The target was a Peptidase M16 C-terminal domain-containing protein from Bacteroidota.

Target sequence: MATFEELGDKHGPWLKGLTSFKIGKTGQTLKDRFDQEYAEQYKSILTVGTAPDKTTIDGFEKYMIKRFGNLPNCDNEQVGGGEMATSSQYRVYVVYNK

Starting minibinder sequence: QLTDREVYAILAFVRDPDRLPGLSDEQKARLRSFYERNAARFSGSLDALTEAVYELQGELLPSDSPDNERLYEAILAAARAA

Folding the sequences together gives this model.
Amino acid sequence: MATFEELGDKHGPWLKGLTSFKIGKTGQTLKDRFDQEYAEQYKSILTVGTAPDKTTIDGFEKYMIKRFGNLPNCDNEQVGGGEMATSSQYRVYVVYNK
Amino acid sequence: QLTDREVYAILAFVRDPDRLPGLSDEQKARLRSFYERNAARFSGSLDALTEAVYELQGELLPSDSPDNERLYEAILAAARAA
């Protein structure tokens, strides 16, 4: 996985142009996560990064929320947290409306 | 949202970029690179294929190059027309 800063630099201009977005993490598939929690509020989801270890993905979600959480179109209210169930892959995602 | 048919069609074009008219050699190489990095997933379940498409979107849509966004739009248009 590229550095957190490199991924943040890549995604930043795109995030600023969205109508609304929220950053999250999961050990589930993104389809399941989206259908369970986000389908009523957001039209789209995509993957920003994956890793096999929780620690990297926890750090990346925290980095992204700290960096982009104060944007007027970001719906994150707090730094991320919470446990992910054990999985072979963990993901940071963006749910969004364009 | 993407339909199941669209997921299959998008990844079929990623696997065989020569089926898409009008792509540059660099654009084809970018799709081949994605396929090479993810080849085991292309034999997977629909869930695995859907996750691969979300990763493709994350590589192409958040981009400071308009060529990557146009590439994803071309693949999607071809998938919807198929």

All structures and binding outcomes here were predicted in silico from a model's assessment of the interface, not measured.

## Design 1: P62G

P62G replaced a proline in binder helix 3 that rested against target H11, W14 and L46. The design far outperformed the starting sequence in silico and became the parent, the base for further substitutions. The G62 backbone hydrogen-bonded to target H11, while binder Y54, E55 and S63 gained contacts with target L46, T50 and K10, respectively. Removing the rigid ring probably let the helix settle against the target.

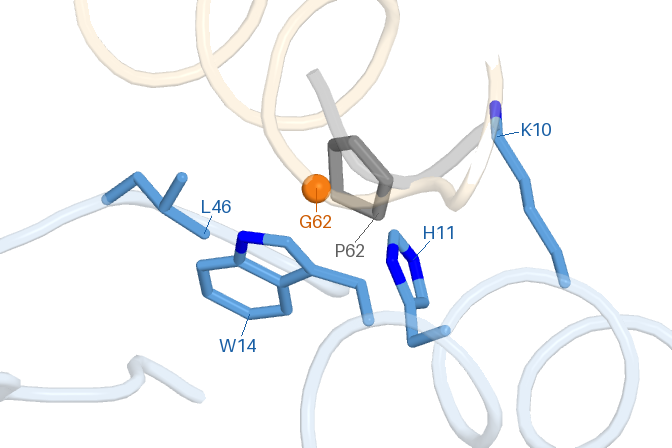
P62G with target K10, H11, W14 and L46, showing the old side chain in gray, the new in orange and target residues in blue. Throughout, dashed lines are the polar contacts of just the one model drawn; the text goes by what most predictions agree on, which may be fewer bonds.

## Design 2: Q1L+E55D+L61E

In the parent, Q1 touched target F34 and hydrogen-bonded to the K43 backbone, E55 contacted target T47 and T50, and the L61 backbone bonded to target W14. The triple substitution ranked better and was carried forward. L1 kept only the F34 contact. D55 hydrogen-bonded to T47 and took over binder E51's salt bridge with target R91. E61 retained the backbone bond, adding a hydrogen bond to target Y96 and a salt bridge with K98. Pairing acids with basic target residues plausibly helped, although no substitution was isolated.

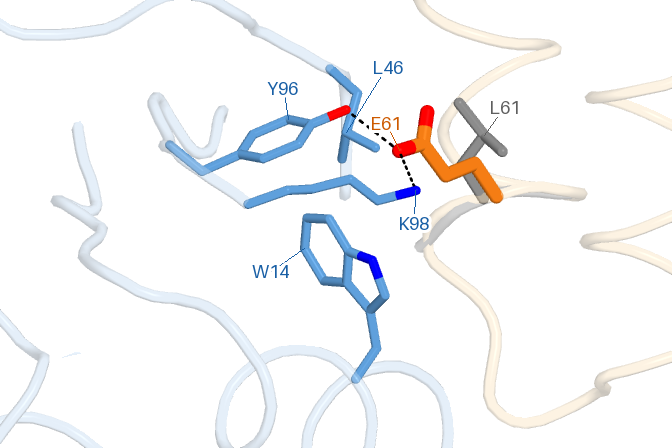
L61E beside target W14, L46, Y96 and K98.

## Design 3: D55A+D64F

Binder D55 had engaged target T47 and R91, while loop residue D64 lay against target P13 and shared a backbone hydrogen bond with K10. This design ranked far worse than the parent, and the model could not place it reliably. Alanine removed the acid that paired with R91, and phenylalanine may have crowded the target near P13.

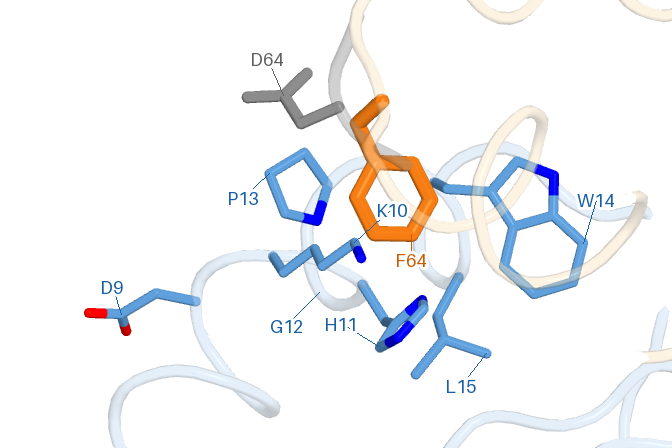
D64F overlaid on the parent's pose, with target residues D9 through L15.

## Design 4: Q57Y

Q57, in binder helix 3, leaned on target L46 and hydrogen-bonded to Y96. With tyrosine there, the binder was predicted to bind far more weakly. Y57 still reached L46, but the Y96 bond disappeared, as did the hydrogen bonds from binder E61 and G62 to target W14, Y96 and H11. The larger ring apparently disturbed the surrounding polar network.

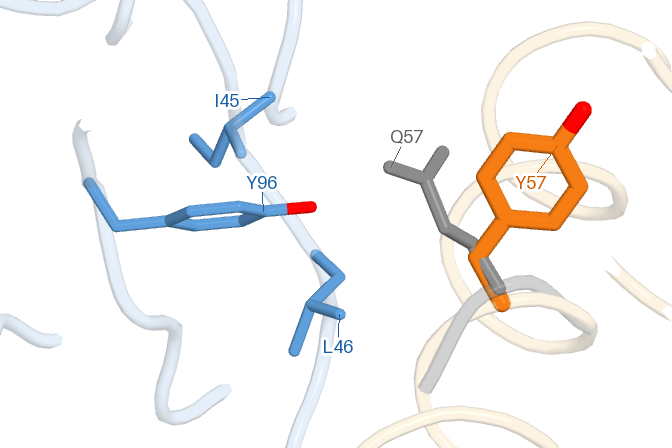
Q57Y with target I45, L46 and Y96.

## Design 5: D55E+E61R+G62S

The parent's D55 and E61 formed salt bridges with target R91 and K98, and its G62 backbone bonded to target H11. Changing all three led to severe underperformance in silico. No dependable complex emerged. Arginine facing K98 was a likely source of repulsion, though the longer acid at 55 or the added side chain at 62 could have contributed.

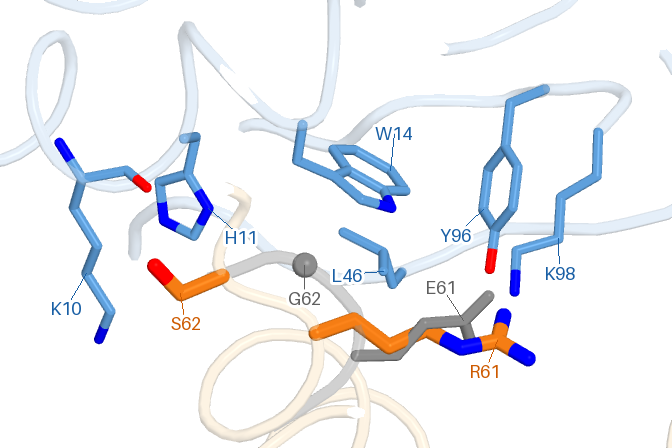
E61R+G62S laid onto the parent's pose, near target H11, W14, Y96 and K98.

## Design 6: Y54E

Binder Y54, on helix 3, nestled against target L30, K31 and I45 and shared a backbone hydrogen bond with T47. Glutamate ranked far worse, leaving the binding mode uncertain. A charged group was probably a poor replacement for an aromatic ring on this largely nonpolar patch.

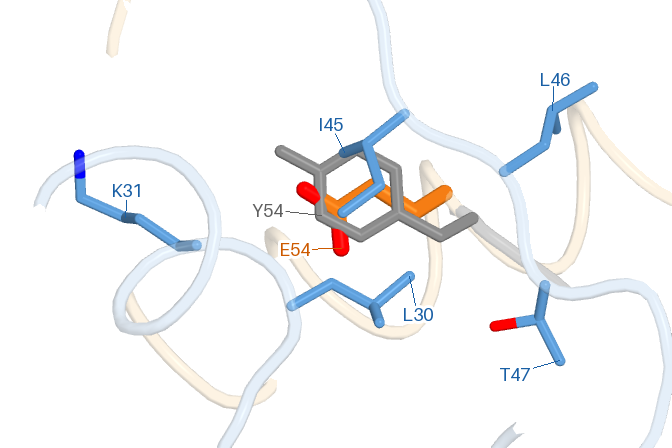
Y54E among target L30, K31, I45, L46 and T47.

## Design 7: Y54T

Y54T put a small, uncharged residue in place of the same ring over target L30, K31 and I45. Predicted binding was far weaker than the parent's, and the binder again lacked a convincing position. Since both replacements fared badly, loss of the ring's broad packing surface seemed a better explanation than charge alone.

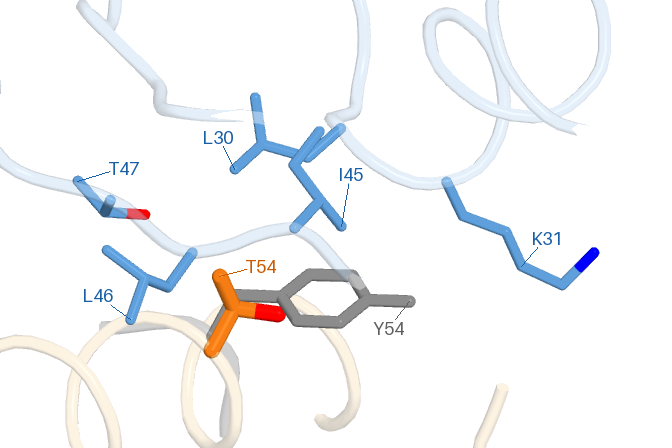
Y54T superimposed on the parent's pose, with target L30, K31, I45 and T47.

## Design 8: E61V+E73Y

Binder E61 had bonded to target W14, Y96 and K98, whereas E73, in helix 4, only grazed K98. The pair underperformed the parent in silico. V61 made nonpolar contacts with target W14 and L46, and Y73 lay against K98. This packing apparently did not repay the lost polar bonds, although the two substitutions could not be separated.

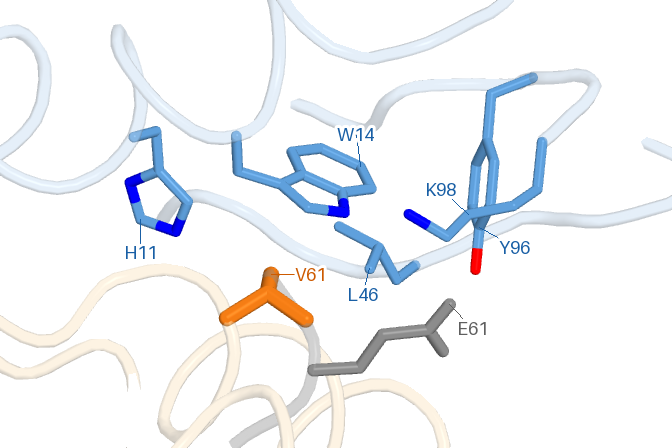
E61V with target H11, W14, L46, Y96 and K98.

## Design 9: D64L

In the loop after binder helix 3, D64 touched target P13 and made a backbone hydrogen bond with K10. Leucine ranked far worse. It preserved both interactions, so the contacts did not explain the drop.

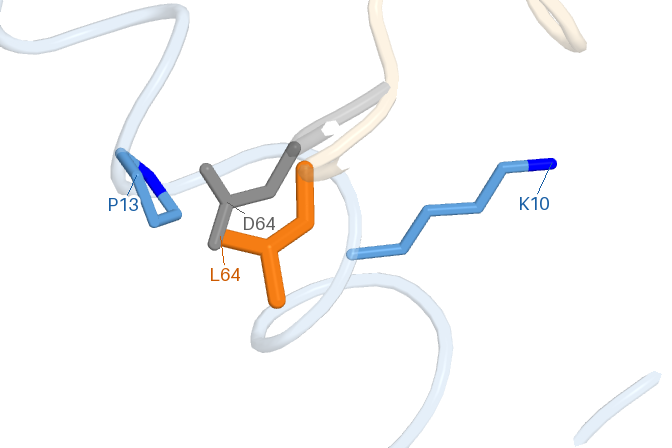
D64L next to target K10 and P13.

## Design 10: L1H+E61I

The parent's L1 sat against target F34, and its E61 linked target W14, Y96 and K98. This design was predicted to bind more weakly. H1 exchanged F34 for a backbone bond with target K43, while I61 rested on target W14 and L46. Binder G58 gained a bond to target H11, but G62 lost its own, and binder D64 let go of target K10 and P13. As with valine, a branched hydrophobe at 61 may have been a poor trade for glutamate.

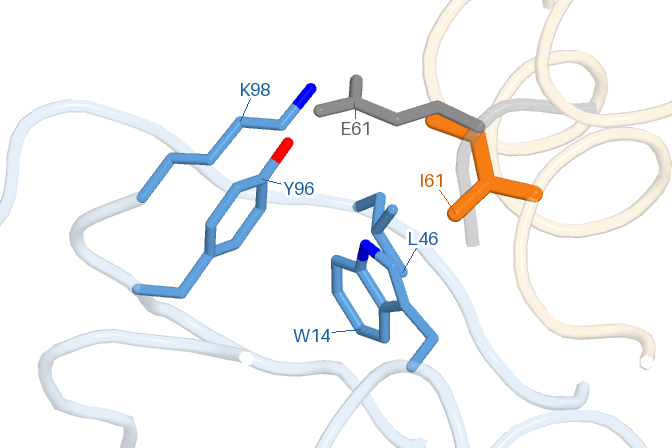
E61I alongside target W14, L46, Y96 and K98.

## Design 11: G58L+E61M

G58, in binder helix 3, lightly brushed target K10, H11, L46 and T47, and E61 held its bonds to target Y96 and K98. The design underperformed by a wide margin in silico and could not be docked with confidence. Leucine may have needed room that the closely approaching helix lacked, while methionine gave up the salt bridge.

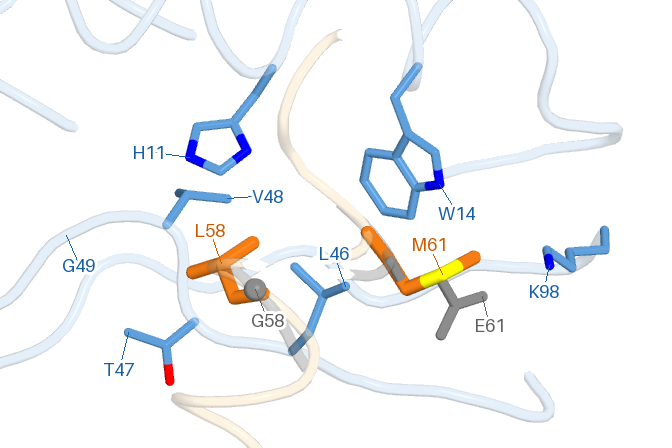
G58L+E61M overlaid on the parent's pose, with target H11, W14, L46, T47 and K98.

## Design 12: D55P+E61N

These substitutions removed the binder acids paired with target R91 and K98. The result ranked far worse than the parent, with no trustworthy arrangement of the two chains. Neither new residue could form a salt bridge, and proline may also have distorted helix 3.

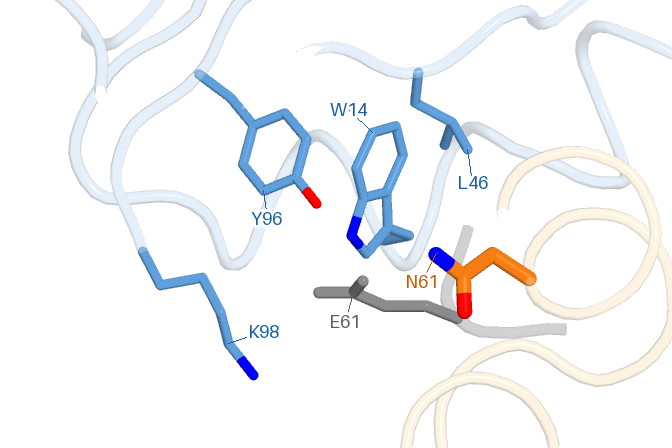
E61N with target W14, L46, Y96 and K98.

## Design 13: A40P+D64G

A40, in binder helix 2, had no consistent target contact, while D64 met target K10 and P13. The design was predicted to bind more tightly and became the new parent. P40 likewise made no lasting contact, and G64 only skimmed target K10, P13 and W14, so the contacts offered no clear explanation. Glycine may have relaxed the loop, or proline may have adjusted the binder's fold.

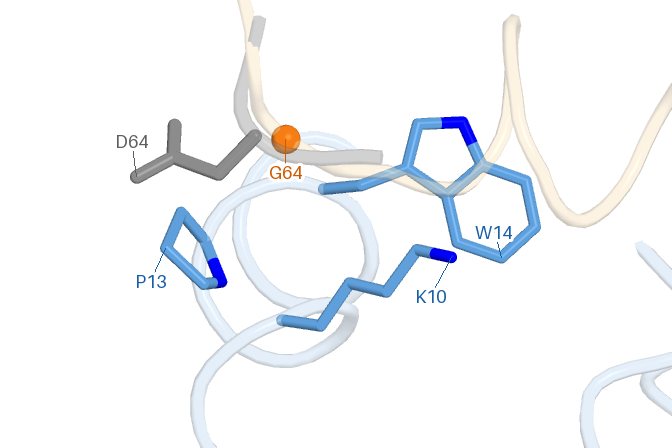
D64G near target K10, P13 and W14.

## Design 14: E51Y+G58Y+S63Q

Along binder helix 3, E51 touched target T29 and L30 and hydrogen-bonded to the L30 and K31 backbone. Binder G58 lay close to the target surface, and S63 contacted target K10. Together the substitutions ranked far worse, and the model settled on no reliable placement. Losing the carboxylate's backbone bonds or adding bulk at 58 could each have been responsible, and Q63's role was unknown.

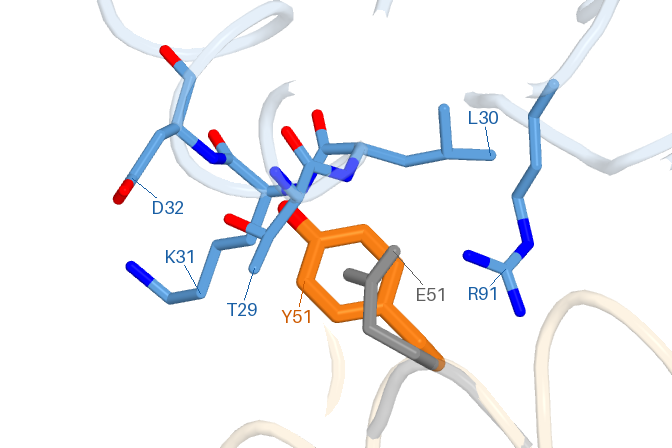
E51Y laid onto the parent's pose, with target T29, L30, K31, D32 and R91.

## Design 15: L1F+E61I

In this parent, L1 touched target F34 and S44, and E61 still bonded to target W14, Y96 and K98. The model predicted far weaker binding for the pair. F1 spread over target K31, F34 and I45 and bonded to the K43 backbone. I61 met target W14 and L46 and took over binder G62's backbone bond to target H11. Binder E51 and Y54 lost contacts with target K31, though E51 regained target R91. The phenyl ring may have displaced them, compounding the loss of E61.

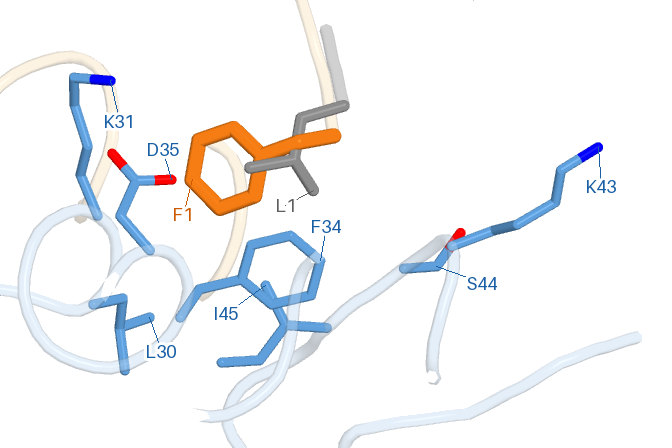
L1F among target K31, F34, K43, S44 and I45.

## Design 16: E51Q+G62N+E69Q

Binder E51 had bonded to the backbone of target L30 and K31, G62 had bonded to target H11, and E69, in helix 4, had scarcely reached target W14. This combination greatly underperformed the parent in silico. Its interface was too uncertain to read. Glutamine may have accepted backbone hydrogen bonds less well than glutamate, or asparagine may not have fitted at 62.

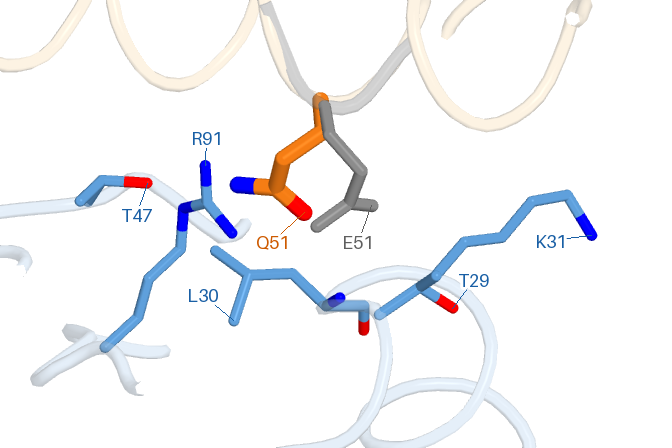
E51Q superimposed on the parent's pose, with target T29, L30, K31, T47 and R91.

## Design 17: L2P+A9E

Neither L2, in the binder's N-terminal loop, nor A9, in helix 1, regularly contacted the target. The design outperformed the parent in silico and replaced it. Both new residues stayed off the interface, but binder Q57 gained a hydrogen bond to the backbone of target I45. The benefit was presumably indirect, perhaps through a stiffer N-terminus or altered surface charge.

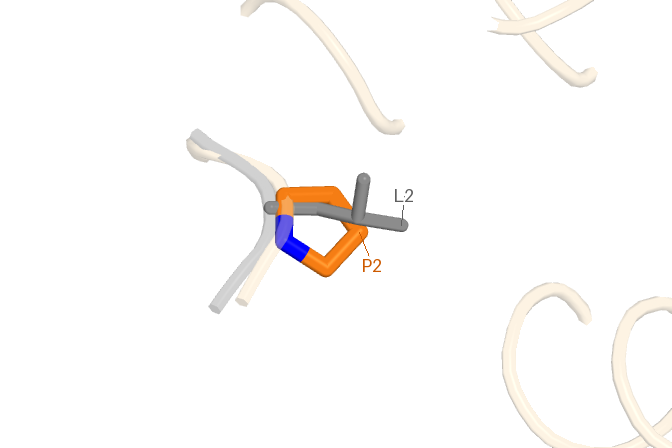
L2P, with no target residue near enough to be drawn.

## Design 18: L1K+D55K

Binder L1 had rested against target K31, F34 and S44, while D55 bonded to target T47 and R91. With two lysines, the design ranked far worse. The binder shifted: its K1 and Y54 engaged target D35, its D47 paired with target K31, and K55 hardly reached target L30. Binder Y54 and Q57 lost their bonds to the backbone of target T47 and I45. Repulsion between K55 and R91 plausibly encouraged the move.

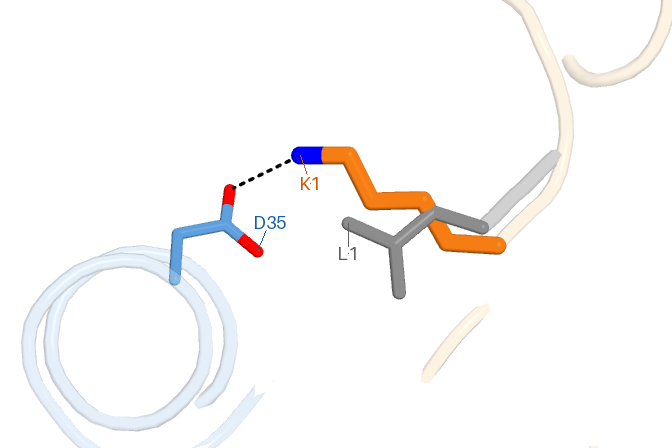
L1K and target D35, with the parent binder laid onto the new pose.

## The final design

Design 17 was the best overall and ranked far better than the start. It carried P62G, Q1L+E55D+L61E, A40P+D64G and L2P+A9E, and its interface was predicted with confidence.

Final sequence: LPTDREVYEILAFVRDPDRLPGLSDEQKARLRSFYERNAPRFSGSLDALTEAVYDLQGELEGSGSPDNERLYEAILAAARAA

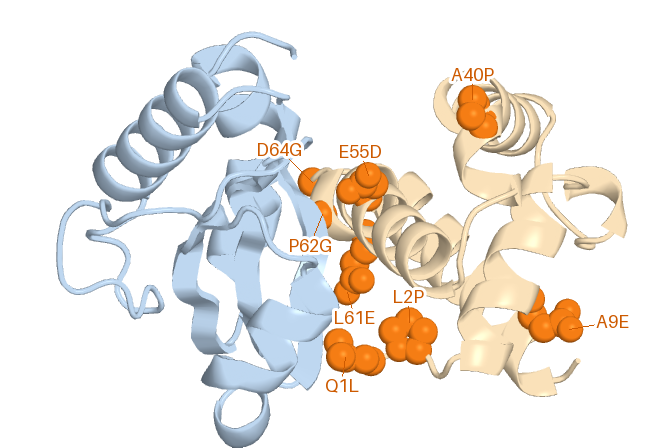
The final complex, with the target in pale blue, the binder in pale orange and side chains that differ from the start as orange spheres.

## What the predictions favored

Binder helix 3 carried most of the interface. The predictions favored an aromatic Y54 over target L30, K31 and I45, and a slim, polar Q57 bridging the target's I45 backbone and Y96. Single substitutions supported both, as they did glycine over proline at 62, beside target H11.

Around this core they favored acids: E51 against the backbone of target L30 and K31, D55 with target T47 and R91, and E61 with target Y96 and K98. Binder E69 and E73 also paired with K98, L1 covered target F34, and S63 touched target K10. The evidence for these positions, and for keeping glycine at 58, came only from combined substitutions. Position 64 accommodated aspartate or glycine, and changes away from the interface accompanied some of the gains.

The predictions argued against removing the ring at 54, adding bulk at 57, 58 or 62, placing large hydrophobes at 64, and neutralizing or reversing the acids at 51, 55 and 61. Every design that traded E61's polar bonds for nonpolar packing ranked worse.